An aspartate flanked by two more aspartates is the most distinctive residue of this site, which lies on an archaeal phage protein. Its acidic loop runs between antibody loops from both the heavy and light chains. Every structure and binding outcome described here is a computational prediction rather than a measurement.

The target sequence is MSENLNVTLCYYGISPWEIEVLYGFLNSHFTIIQDEIEANDDDFVSFLDVDIPLTFNDAFFQWFDFKRWEKVKAVFKEMKRRRGSGNALKIVINFSGNPKIGFTIDTEDKQWFDNAIEKIDSVLELLPYHLDPQKIPSDVTEVSYKFDSKSIRWRLNTASSAEKQFMFKGDSWKEIK

The starting antibody Fv is VH: QVQLVQSGAEVKKPGSSVKVSCKASGGLLFDSSVSWVRQAPGQGLEWMGWIRVRSDYTNYAQKFQGRVIITADESSNTAYMELNSLKSEDTAVYYCAKKNSTTNYRQSSQAGVGLAIWGQGTMVTVSS VL: DIVLTQTPLSLPVSLGDQASISCRSSQSLVDSNGNNKLHWYLQKPGQSPKLLIYKASNRASGVPDRFSGSGSGTDFTLKISRVEAEDLGVYFCSQKVNGKTLTFGAGTKLELK

Backbone model:
Amino acid sequence: MSENLNVTLCYYGISPWEIEVLYGFLNSHFTIIQDEIEANDDDFVSFLDVDIPLTFNDAFFQWFDFKRWEKVKAVFKEMKRRRGSGNALKIVINFSGNPKIGFTIDTEDKQWFDNAIEKIDSVLELLPYHLDPQKIPSDVTEVSYKFDSKSIRWRLNTASSAEKQFMFKGDSWKEIK
Amino acid sequence: QVQLVQSGAEVKKPGSSVKVSCKASGGLLFDSSVSWVRQAPGQGLEWMGWIRVRSDYTNYAQKFQGRVIITADESSNTAYMELNSLKSEDTAVYYCAKKNSTTNYRQSSQAGVGLAIWGQGTMVTVSS
Amino acid sequence: DIVLTQTPLSLPVSLGDQASISCRSSQSLVDSNGNNKLHWYLQKPGQSPKLLIYKASNRASGVPDRFSGSGSGTDFTLKISRVEAEDLGVYFCSQKVNGKTLTFGAGTKLELK
């Protein structure tokens, strides 16, 4: 079977040099598909969506190497530093799987942005509890996390299936009608 | 197909406060920012602020800083705008508005720009 | 602090006329990506504003092709090739070039002579 693992970088407002640095840390493990798009979100001057074709689990980070992952995180934090408080940046990091796991980082404060980036790994320990088949709605294909600046951690946020959307409220999923 | 339905008209006395609600149906309110815009009778549009529900982040126009509070209740899919210390100059129609959600940035219909979805407006009259 | 100046403030027309509305910005509306972050709205009497043109020249969904936007940097124009009765109302330009603060022009009232 082919071992062609494609990371997709979909972006606008990210410099060629920033993309080249990110490419350099990913190219040893992935084929990189670059998709520069027209800016289409008034809330953000810069946008980067990283779509990783592997499941968010310990095996991924052992294979990819935690030290290399630290360098990737540093690139994201540097992107935020370079834009300051005046130029809004949104980064979305997705891991394939059933369900797909997504992290959105769009906080304006540099410290909270950096905390969100650094705390992605901490979610690994929570996945067995968060993805418990007895708690998660059936047929969910996608789960997203929201970074809570007060508690300085990622929390379950939304989930979706083909026809339904859910919001995590209290200790359970509630369908959004 | 997201629709924004606002609370009804209000008559207020100077010095009081008003809280206008904006409920979304047909989609998720918190996938995009929600702006509040007012229009005094015979006047233009004036931006007051917005909330990005997903990130719990608010941004206020300098003119309203300290008097306006914009909040959201995710469980009821509703945003709120509270304006304090009302004056007769605050008599206006108050609108909530949002852009289309940008959940798929690669779609040819790239409609995450501009305020595409508006509530019906809420008339607030401040009479002395 | 970005100020949008619309001219004229009132534009009397006959049905079938061409109409041209100007929006001039105190600062460039080109963002770091090269996009012109200027939008146009129409507010018909008694209605909420409706988005017509986004990013200077792109028509919003359902907007007839008689509406066109042009311009770059600080000078922008909205044109209507053949004014119809449904086009009457007040036109506003707006900007959000920094992704944070939003401002509107004072408006141009398109009305029958």
């Amino acid at each position: 079977m082919s071992e062609n693992l494609n990371v997709t970088l979909c972006y606008y407002g990210i410099s060629p040099w920033e993309i080249e640095v990110l490419y350099g840390f990913l190219n040893s493990h992935f084929t990189i598909i670059q998709d520069e798009i027209e800016a289409n979100d008034d809330d953000f001057v810069s946008f980067l969506d990283v779509d990783i074709p592997l499941t968010f689990n310990d095996a991924f980070f052992q294979w990819f190497d935690f030290k290399r992952w630290e360098k990737v995180k540093a690139v994201f934090k540097e992107m935020k530093r370079r834009r300051g408080s005046g130029n809004a940046l949104k980064i979305v990091i997705n891991f394939s799987g059933n369900p797909k796991i997504g992290f959105t980082i769009d906080t304006e404060d540099k410290q909270w942005f950096d905390n969100a980036i650094e705390k992605i790994d901490s979610v690994l320990e929570l996945l067995p509890y968060h993805l418990d088949p007895q708690k998660i709605p059936s047929d969910v294909t996608e789960v997203s996390y929201k970074f809570d600046s007060k508690s300085i951690r990622w929390r379950l946020n939304t989930a979706s299936s083909a026809e339904k959307q859910f919001m995590f409220k209290g200790d359970s999923w509630k369908e959004i009608k | 197909q997201v629709q924004l339905v606002q609370s009804g008209a209000e008559v207020k006395k100077p010095g009081s406060s008003v809280k206008v609600s904006c409920k979304a149906s047909g989609g998720l309110l918190f996938d995009s920012s929600v702006s509040w815009v007012r229009q005094a009778p015979g006047q233009g549009l004036e931006w007051m602020g917005w909330i990005r529900v997903r990130s719990d982040y608010t941004n206020y126009a300098q003119k309203f800083q300290g008097r306006v509070i914009i909040t959201a209740d995710e469980s009821s899919n509703t945003a709120y705008m509270e304006l304090n210390s009302l004056k007769s100059e605050d008599t206006a129609v108050y609108y909530c508005a949002k852009k289309n959600s940008t959940t798929n940035y690669r779609q040819s219909s790239q409609a995450g720009v501009g305020l595409a979805i508006w509530g019906q407006g809420t008339m607030v009259t401040v009479s002395s | 602090d970005i100020v949008l100046t619309q001219t004229p403030l009132s534009l009397p027309v006959s049905l079938g006329d061409q109409a041209s509305i100007s929006c001039r910005s105190s600062q460039s509306l080109v963002d770091s990506n090269g996009n012109n972050k200027l939008h146009w709205y129409l507010q018909k009497p008694g209605q909420s504003p409706k988005l017509l043109i986004y990013k200077a020249s792109n028509r919003a969904s359902g907007v007839p092709d008689r509406f066109s936007g042009s311009g770059s940097g600080t000078d922008f124009t909205l044109k209507i090739s053949r004014v119809e009765a449904e086009d009457l109302g007040v036109y506003f330009c707006s900007q959000k070039v920094n992704g944070k603060t939003l401002t509107f022009g004072a408006g141009t009232k398109l009305e029958l002579k």

Numbering is sequential along each chain. Antibody residues are labelled heavy or light, and unlabelled residues belong to the target. At the outset, the central aspartate, D42, accepts hydrogen bonds from light H39 and the heavy CDR-H3 backbone, while heavy K99 pairs with D41 and D43. Each round modifies the best design so far, called the template, and is compared with it.

## Round 1: Light K96G

Light K96, in CDR-L3, forms a salt bridge with D43 and is replaced by glycine. Predicted binding is unchanged, and the template stays. Glycine makes no steady contact, and light K100 loses its hydrogen bond to the S85 backbone. The lysine's bridge seems dispensable here, perhaps because heavy K99 also pairs with D43.

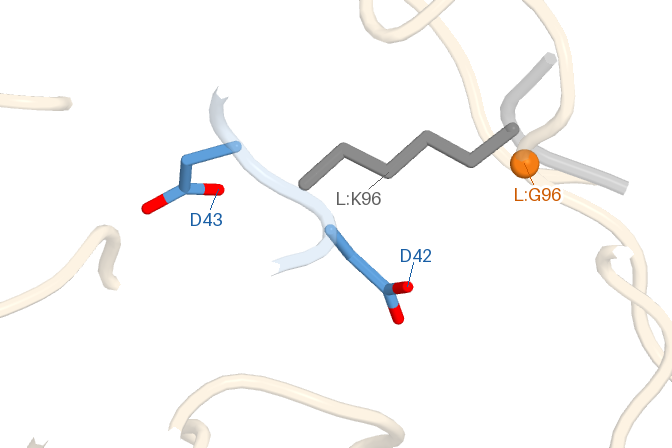
Light K96G near D42 and D43, with the old side chain gray, the new one orange and target residues blue. In every panel, a dashed line is a polar contact in that particular model; the text goes by what most predictions agree on, which may be fewer bonds.

## Round 2: Heavy L28I and R106E

Heavy L28 in CDR-H1 rests against I176, while heavy R106 in CDR-H3 lies against C10 and pairs with D35. With isoleucine and glutamate in their places, the design is a poorer predicted binder and is dropped. Isoleucine keeps I176 and adds T158, but glutamate has no lasting contact, and neighboring heavy Y105 loses its hydrogen bond to D41 and its packing with N40 and F47. Charge reversal beside D35 is the likelier cause, although neither replacement is tested alone.

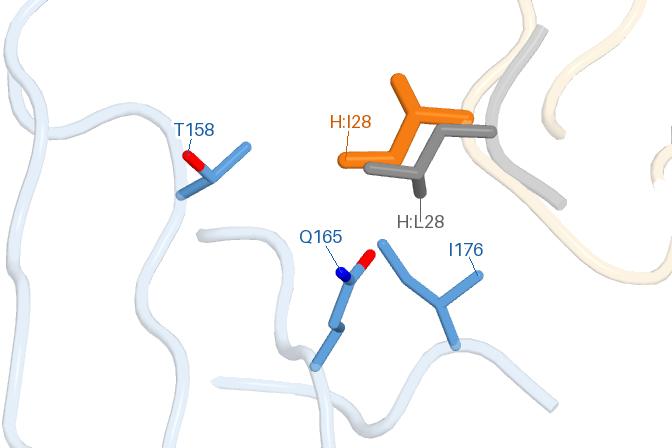
Heavy L28I with T158, Q165 and I176.

## Round 3: Heavy D56A and Q110P

Alanine replaces heavy D56, a CDR-H2 residue without a steady partner, and proline replaces heavy Q110, which grazes N40 from CDR-H3. The model finds binding about as likely as before, so neither is kept. Alanine meets W112, proline makes no persistent contact, and heavy Y105 slips off N40. These small changes may offset one another.

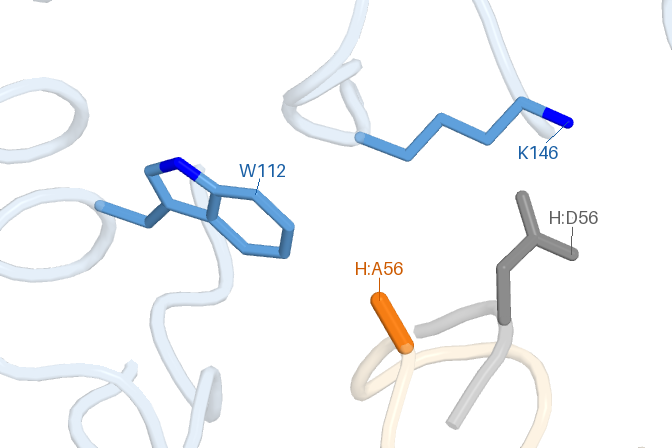
Heavy D56A with W112 and K146.

## Round 4: Heavy T102P and Q110E

In CDR-H3, heavy T102 brushes N40 and D41, and heavy Q110 brushes N40. Replacing them with proline and glutamate leaves predicted affinity about level, and the template stands. Neither new residue holds a target contact, suggesting that these positions contribute little in this design.

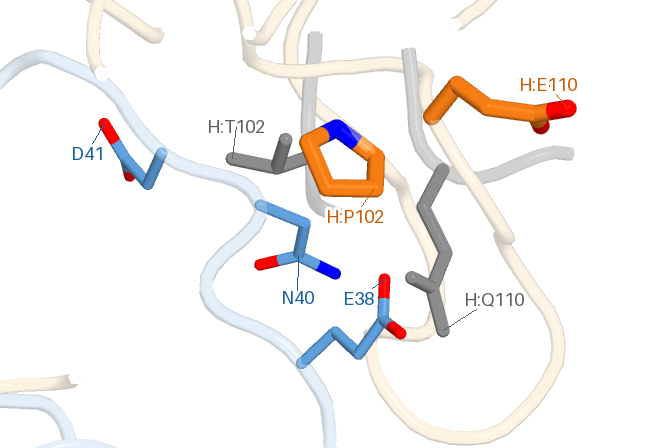
Heavy T102P and Q110E with E38, N40 and D41.

## Round 5: Heavy S33R

Heavy S33, in CDR-H1, donates a hydrogen bond to D43. Its replacement by arginine is predicted to destabilize the complex and is discarded. Yet arginine forms salt bridges with D43 and E108, and heavy R52 gains one with D106. The contacts do not explain the loss, though crowding near the already cationic heavy R52 and K99 is a possibility.

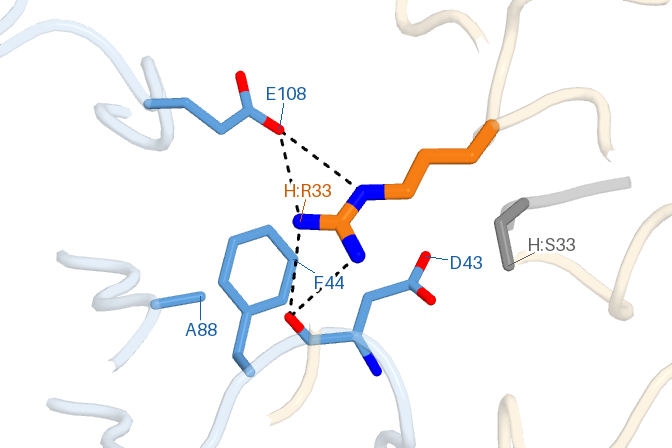
Heavy S33R with D43, F44, A88 and E108.

## Round 6: Light K96R and G99P

Two CDR-L3 residues change: light K96, paired with D43, becomes arginine, and light G99, which skims D42, D43 and V45, becomes proline. The result is a better predicted binder and becomes the template. Arginine keeps the salt bridge and also lies against D42, while proline meets V45, although light K100 loses its bond to the S85 backbone. Broader coverage of the acidic loop and a stiffer CDR-L3 could both help, but their contributions cannot be separated.

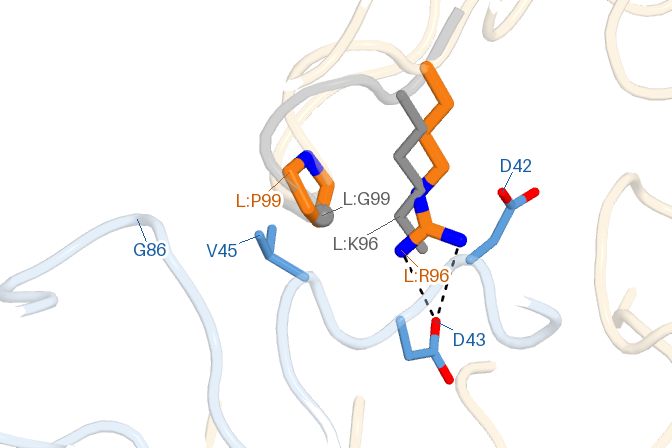
Light K96R and G99P with D42, D43, V45 and G86.

## Round 7: Heavy R54K

In the new template, heavy R54 of CDR-H2 only grazes D106, N157 and T158. Lysine in its place makes no appreciable difference to predicted binding and is not retained. It sits just as loosely near D106, K146 and N157, so neither cation appears to find a firm partner.

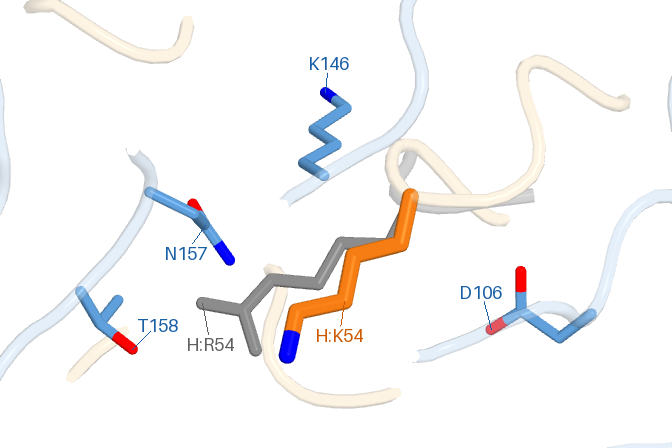
Heavy R54K with D106, K146, N157 and T158.

## Round 8: Heavy G27L and R54K

The same replacement of the loosely engaged heavy R54 is combined with leucine for heavy G27, a CDR-H1 residue at the edge of I176. Predicted binding is unchanged, as is the template. Leucine finds no stable contact, and lysine remains marginal. Heavy S55 and D56 lose hydrogen bonds to the D106 backbone and S149, respectively, at no evident cost.

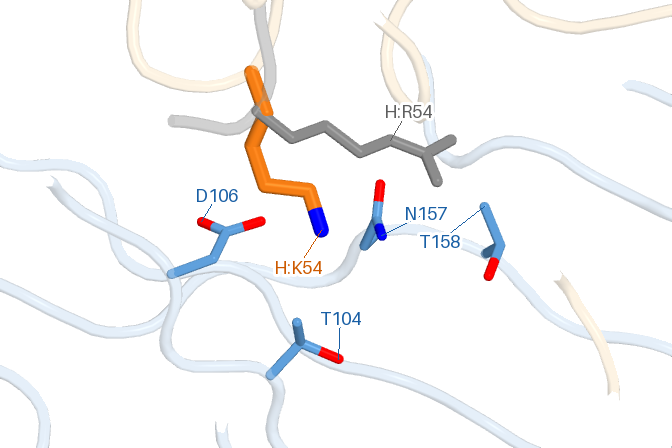
Heavy R54K with T104, D106, N157 and T158.

## Round 9: Heavy S32Q and light N33F

Heavy S32 in CDR-H1, in faint contact with D43, becomes glutamine. Light N33 in CDR-L1, which lies against A39 and hydrogen-bonds to the V45 backbone, becomes phenylalanine. The pair is expected to reduce affinity and is set aside. Glutamine stays peripheral, while phenylalanine meets G13 but cannot supply the hydrogen bond. Heavy K99 also loses its packing with D43, and heavy Y105 with Y12. A bulky ring displacing a polar anchor is a plausible cause, though the glutamine may contribute.

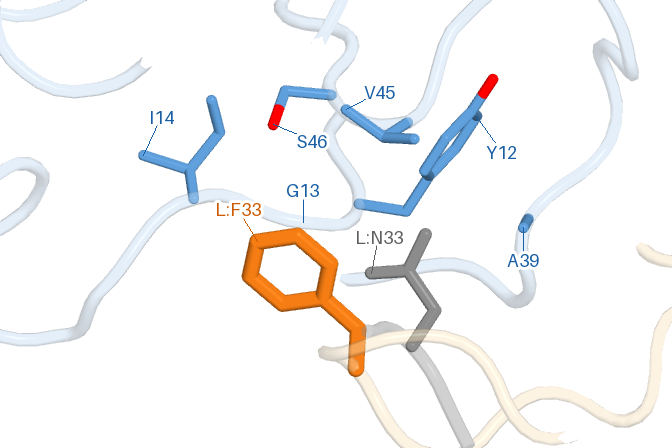
Light N33F with Y12, G13, I14, A39, V45 and S46.

## Round 10: Heavy R54M and V113L

Methionine replaces heavy R54, still only brushing D106, N157 and T158, and leucine replaces heavy V113, which sits against N40 and D42 in CDR-H3. Predicted binding is improved, and both enter the template. Methionine settles against T104 and K146, and leucine against N40 and D41. Heavy V53 gains a backbone hydrogen bond to K146, and heavy E74 a salt bridge with R155. A neutral, flexible chain may suit the neighborhood of K146 better than either cation, but the gain could also come from leucine.

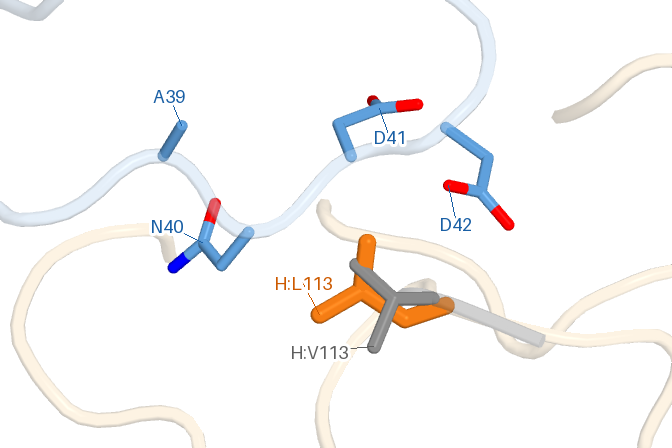
Heavy V113L with A39, N40, D41 and D42.

## Round 11: Light R96H

Light R96, which covers D42 and pairs with D43, is replaced by histidine. By the model, this design is less likely to bind, so arginine stays. The shorter, mostly neutral histidine hydrogen-bonds to D42 but loses the D43 bridge, and light K100 loses a bond to S85. Since glycine matched lysine in round 1, charge alone is an incomplete explanation. Arginine's reach across both aspartates may be what matters.

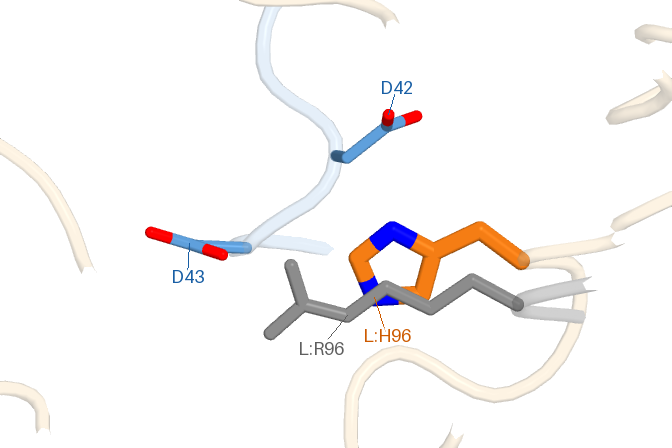
Light R96H with D42 and D43.

## Round 12: Heavy V53I

Heavy V53 in CDR-H2 hydrogen-bonds to K146 through its backbone. With isoleucine there, the complex is predicted to be about as stable, and valine is retained. Isoleucine only skims K146, and the light K100 bond to S85 disappears, suggesting that neither hydrogen bond is critical.

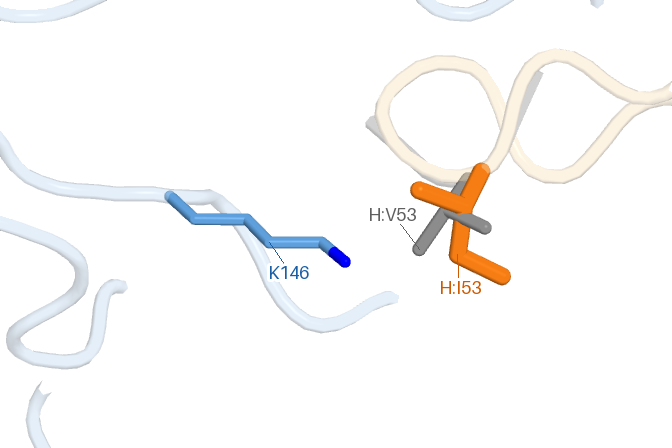
Heavy V53I with K146.

## Round 13: Heavy S55T and Y57R

In CDR-H2, heavy S55 hydrogen-bonds to the side chain and backbone of D106, and heavy Y57 leans on E108. They become threonine and arginine. Predicted binding is reduced, and the template is kept. Threonine touches D106 and T107 without those hydrogen bonds, while arginine pairs with D109 instead of covering E108. Heavy E74 also loses its bridge to R155. The new charge pairing apparently fails to repay the lost fit, though either replacement could be responsible.

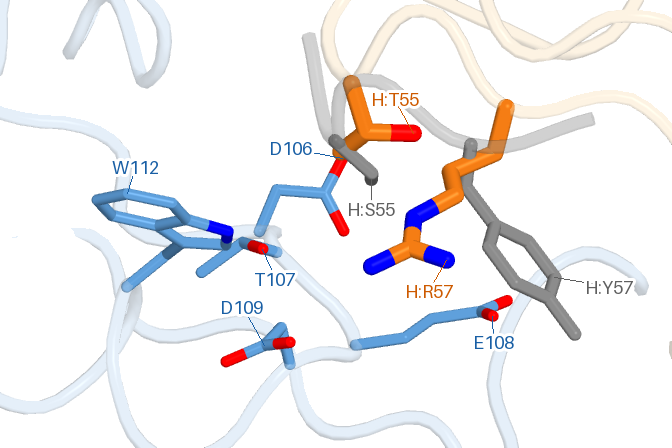
Heavy S55T and Y57R with D106, T107, E108, D109 and W112.

## Round 14: Heavy F30I

Heavy F30 in CDR-H1 initially lay against T158 and M167 but has no steady contact in the current template. Replacement by isoleucine is expected to enhance affinity and is carried forward. Isoleucine nestles against M167, and heavy R52 gains packing and a hydrogen bond to the backbone at D106, while some contacts with D43 and K146 lapse. The smaller branched side chain probably fits beside M167 more readily than the ring.

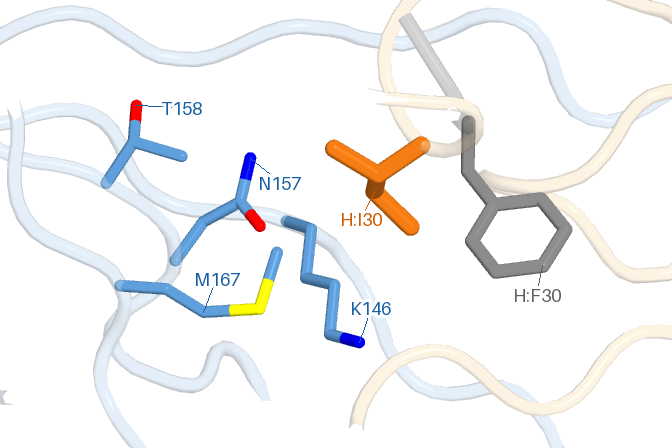
Heavy F30I with K146, N157, T158 and M167.

## Round 15: Light K55R

Light K55 in CDR-L2, which forms a salt bridge with E38, becomes arginine. Predicted affinity holds steady, and lysine remains. Arginine preserves the bridge and adds a hydrogen bond to the A39 backbone, so either cation appears adequate.

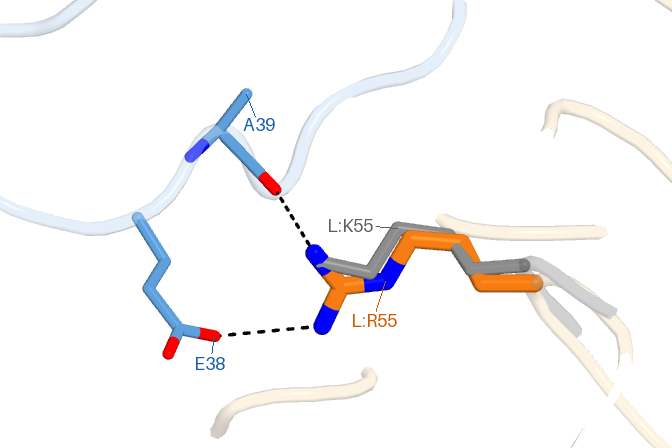
Light K55R with E38 and A39.

## What the target wants

The best design is the template from round 14, carrying heavy F30I, R54M and V113L with light K96R and G99P. It is a far better predicted binder than the start, and its interface is modelled with confidence.

Its sequence is VH: QVQLVQSGAEVKKPGSSVKVSCKASGGLLIDSSVSWVRQAPGQGLEWMGWIRVMSDYTNYAQKFQGRVIITADESSNTAYMELNSLKSEDTAVYYCAKKNSTTNYRQSSQAGLGLAIWGQGTMVTVSS VL: DIVLTQTPLSLPVSLGDQASISCRSSQSLVDSNGNNKLHWYLQKPGQSPKLLIYKASNRASGVPDRFSGSGSGTDFTLKISRVEAEDLGVYFCSQRVNPKTLTFGAGTKLELK

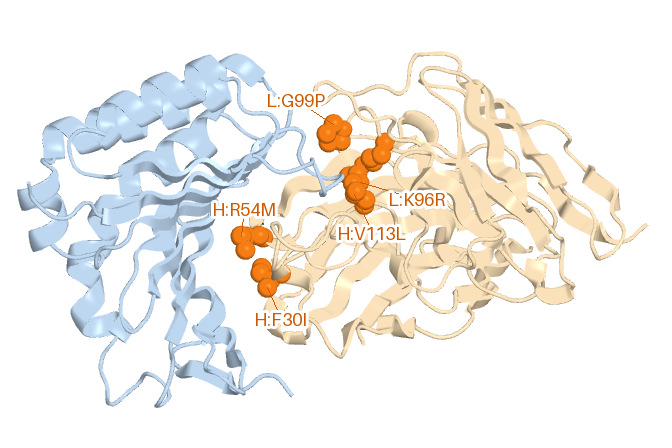
The final complex, with the target pale blue, the antibody pale orange and side chains that differ from the start as orange spheres.

The predictions favor a binder that surrounds the acidic loop with well-placed cations and hydrogen-bond donors. Heavy K99 pairs with D41 and D43, light R96 spans D42 and D43, light K37 and H39 engage D42, and lysine or arginine at light 55 meets E38. In CDR-H3, the backbone of heavy G112 and G114 holds the same loop, the aromatic heavy Y105 covers Y12, I37 and F47, and heavy R106 pairs with D35 and D51. On the other flank, heavy R52 and Y57 engage E108.

Around these polar contacts, the predictions favor moderately sized nonpolar side chains: heavy I30 against M167, heavy M54 against T104 and K146, heavy L113 along the acidic loop, and light P99 against V45. Of these, only the isoleucine is tested alone. Small polar residues appear preferable at heavy 33, heavy 55 and light 33.

The predictions argue against arginine at heavy 33 and histidine in place of light R96. Less certainly, because they come paired with other replacements, they disfavor an acid at heavy 106, a bulky ring at light 33, and the loss of heavy S55 and Y57. Even on this acidic surface, extra salt bridges do not by themselves improve predicted binding.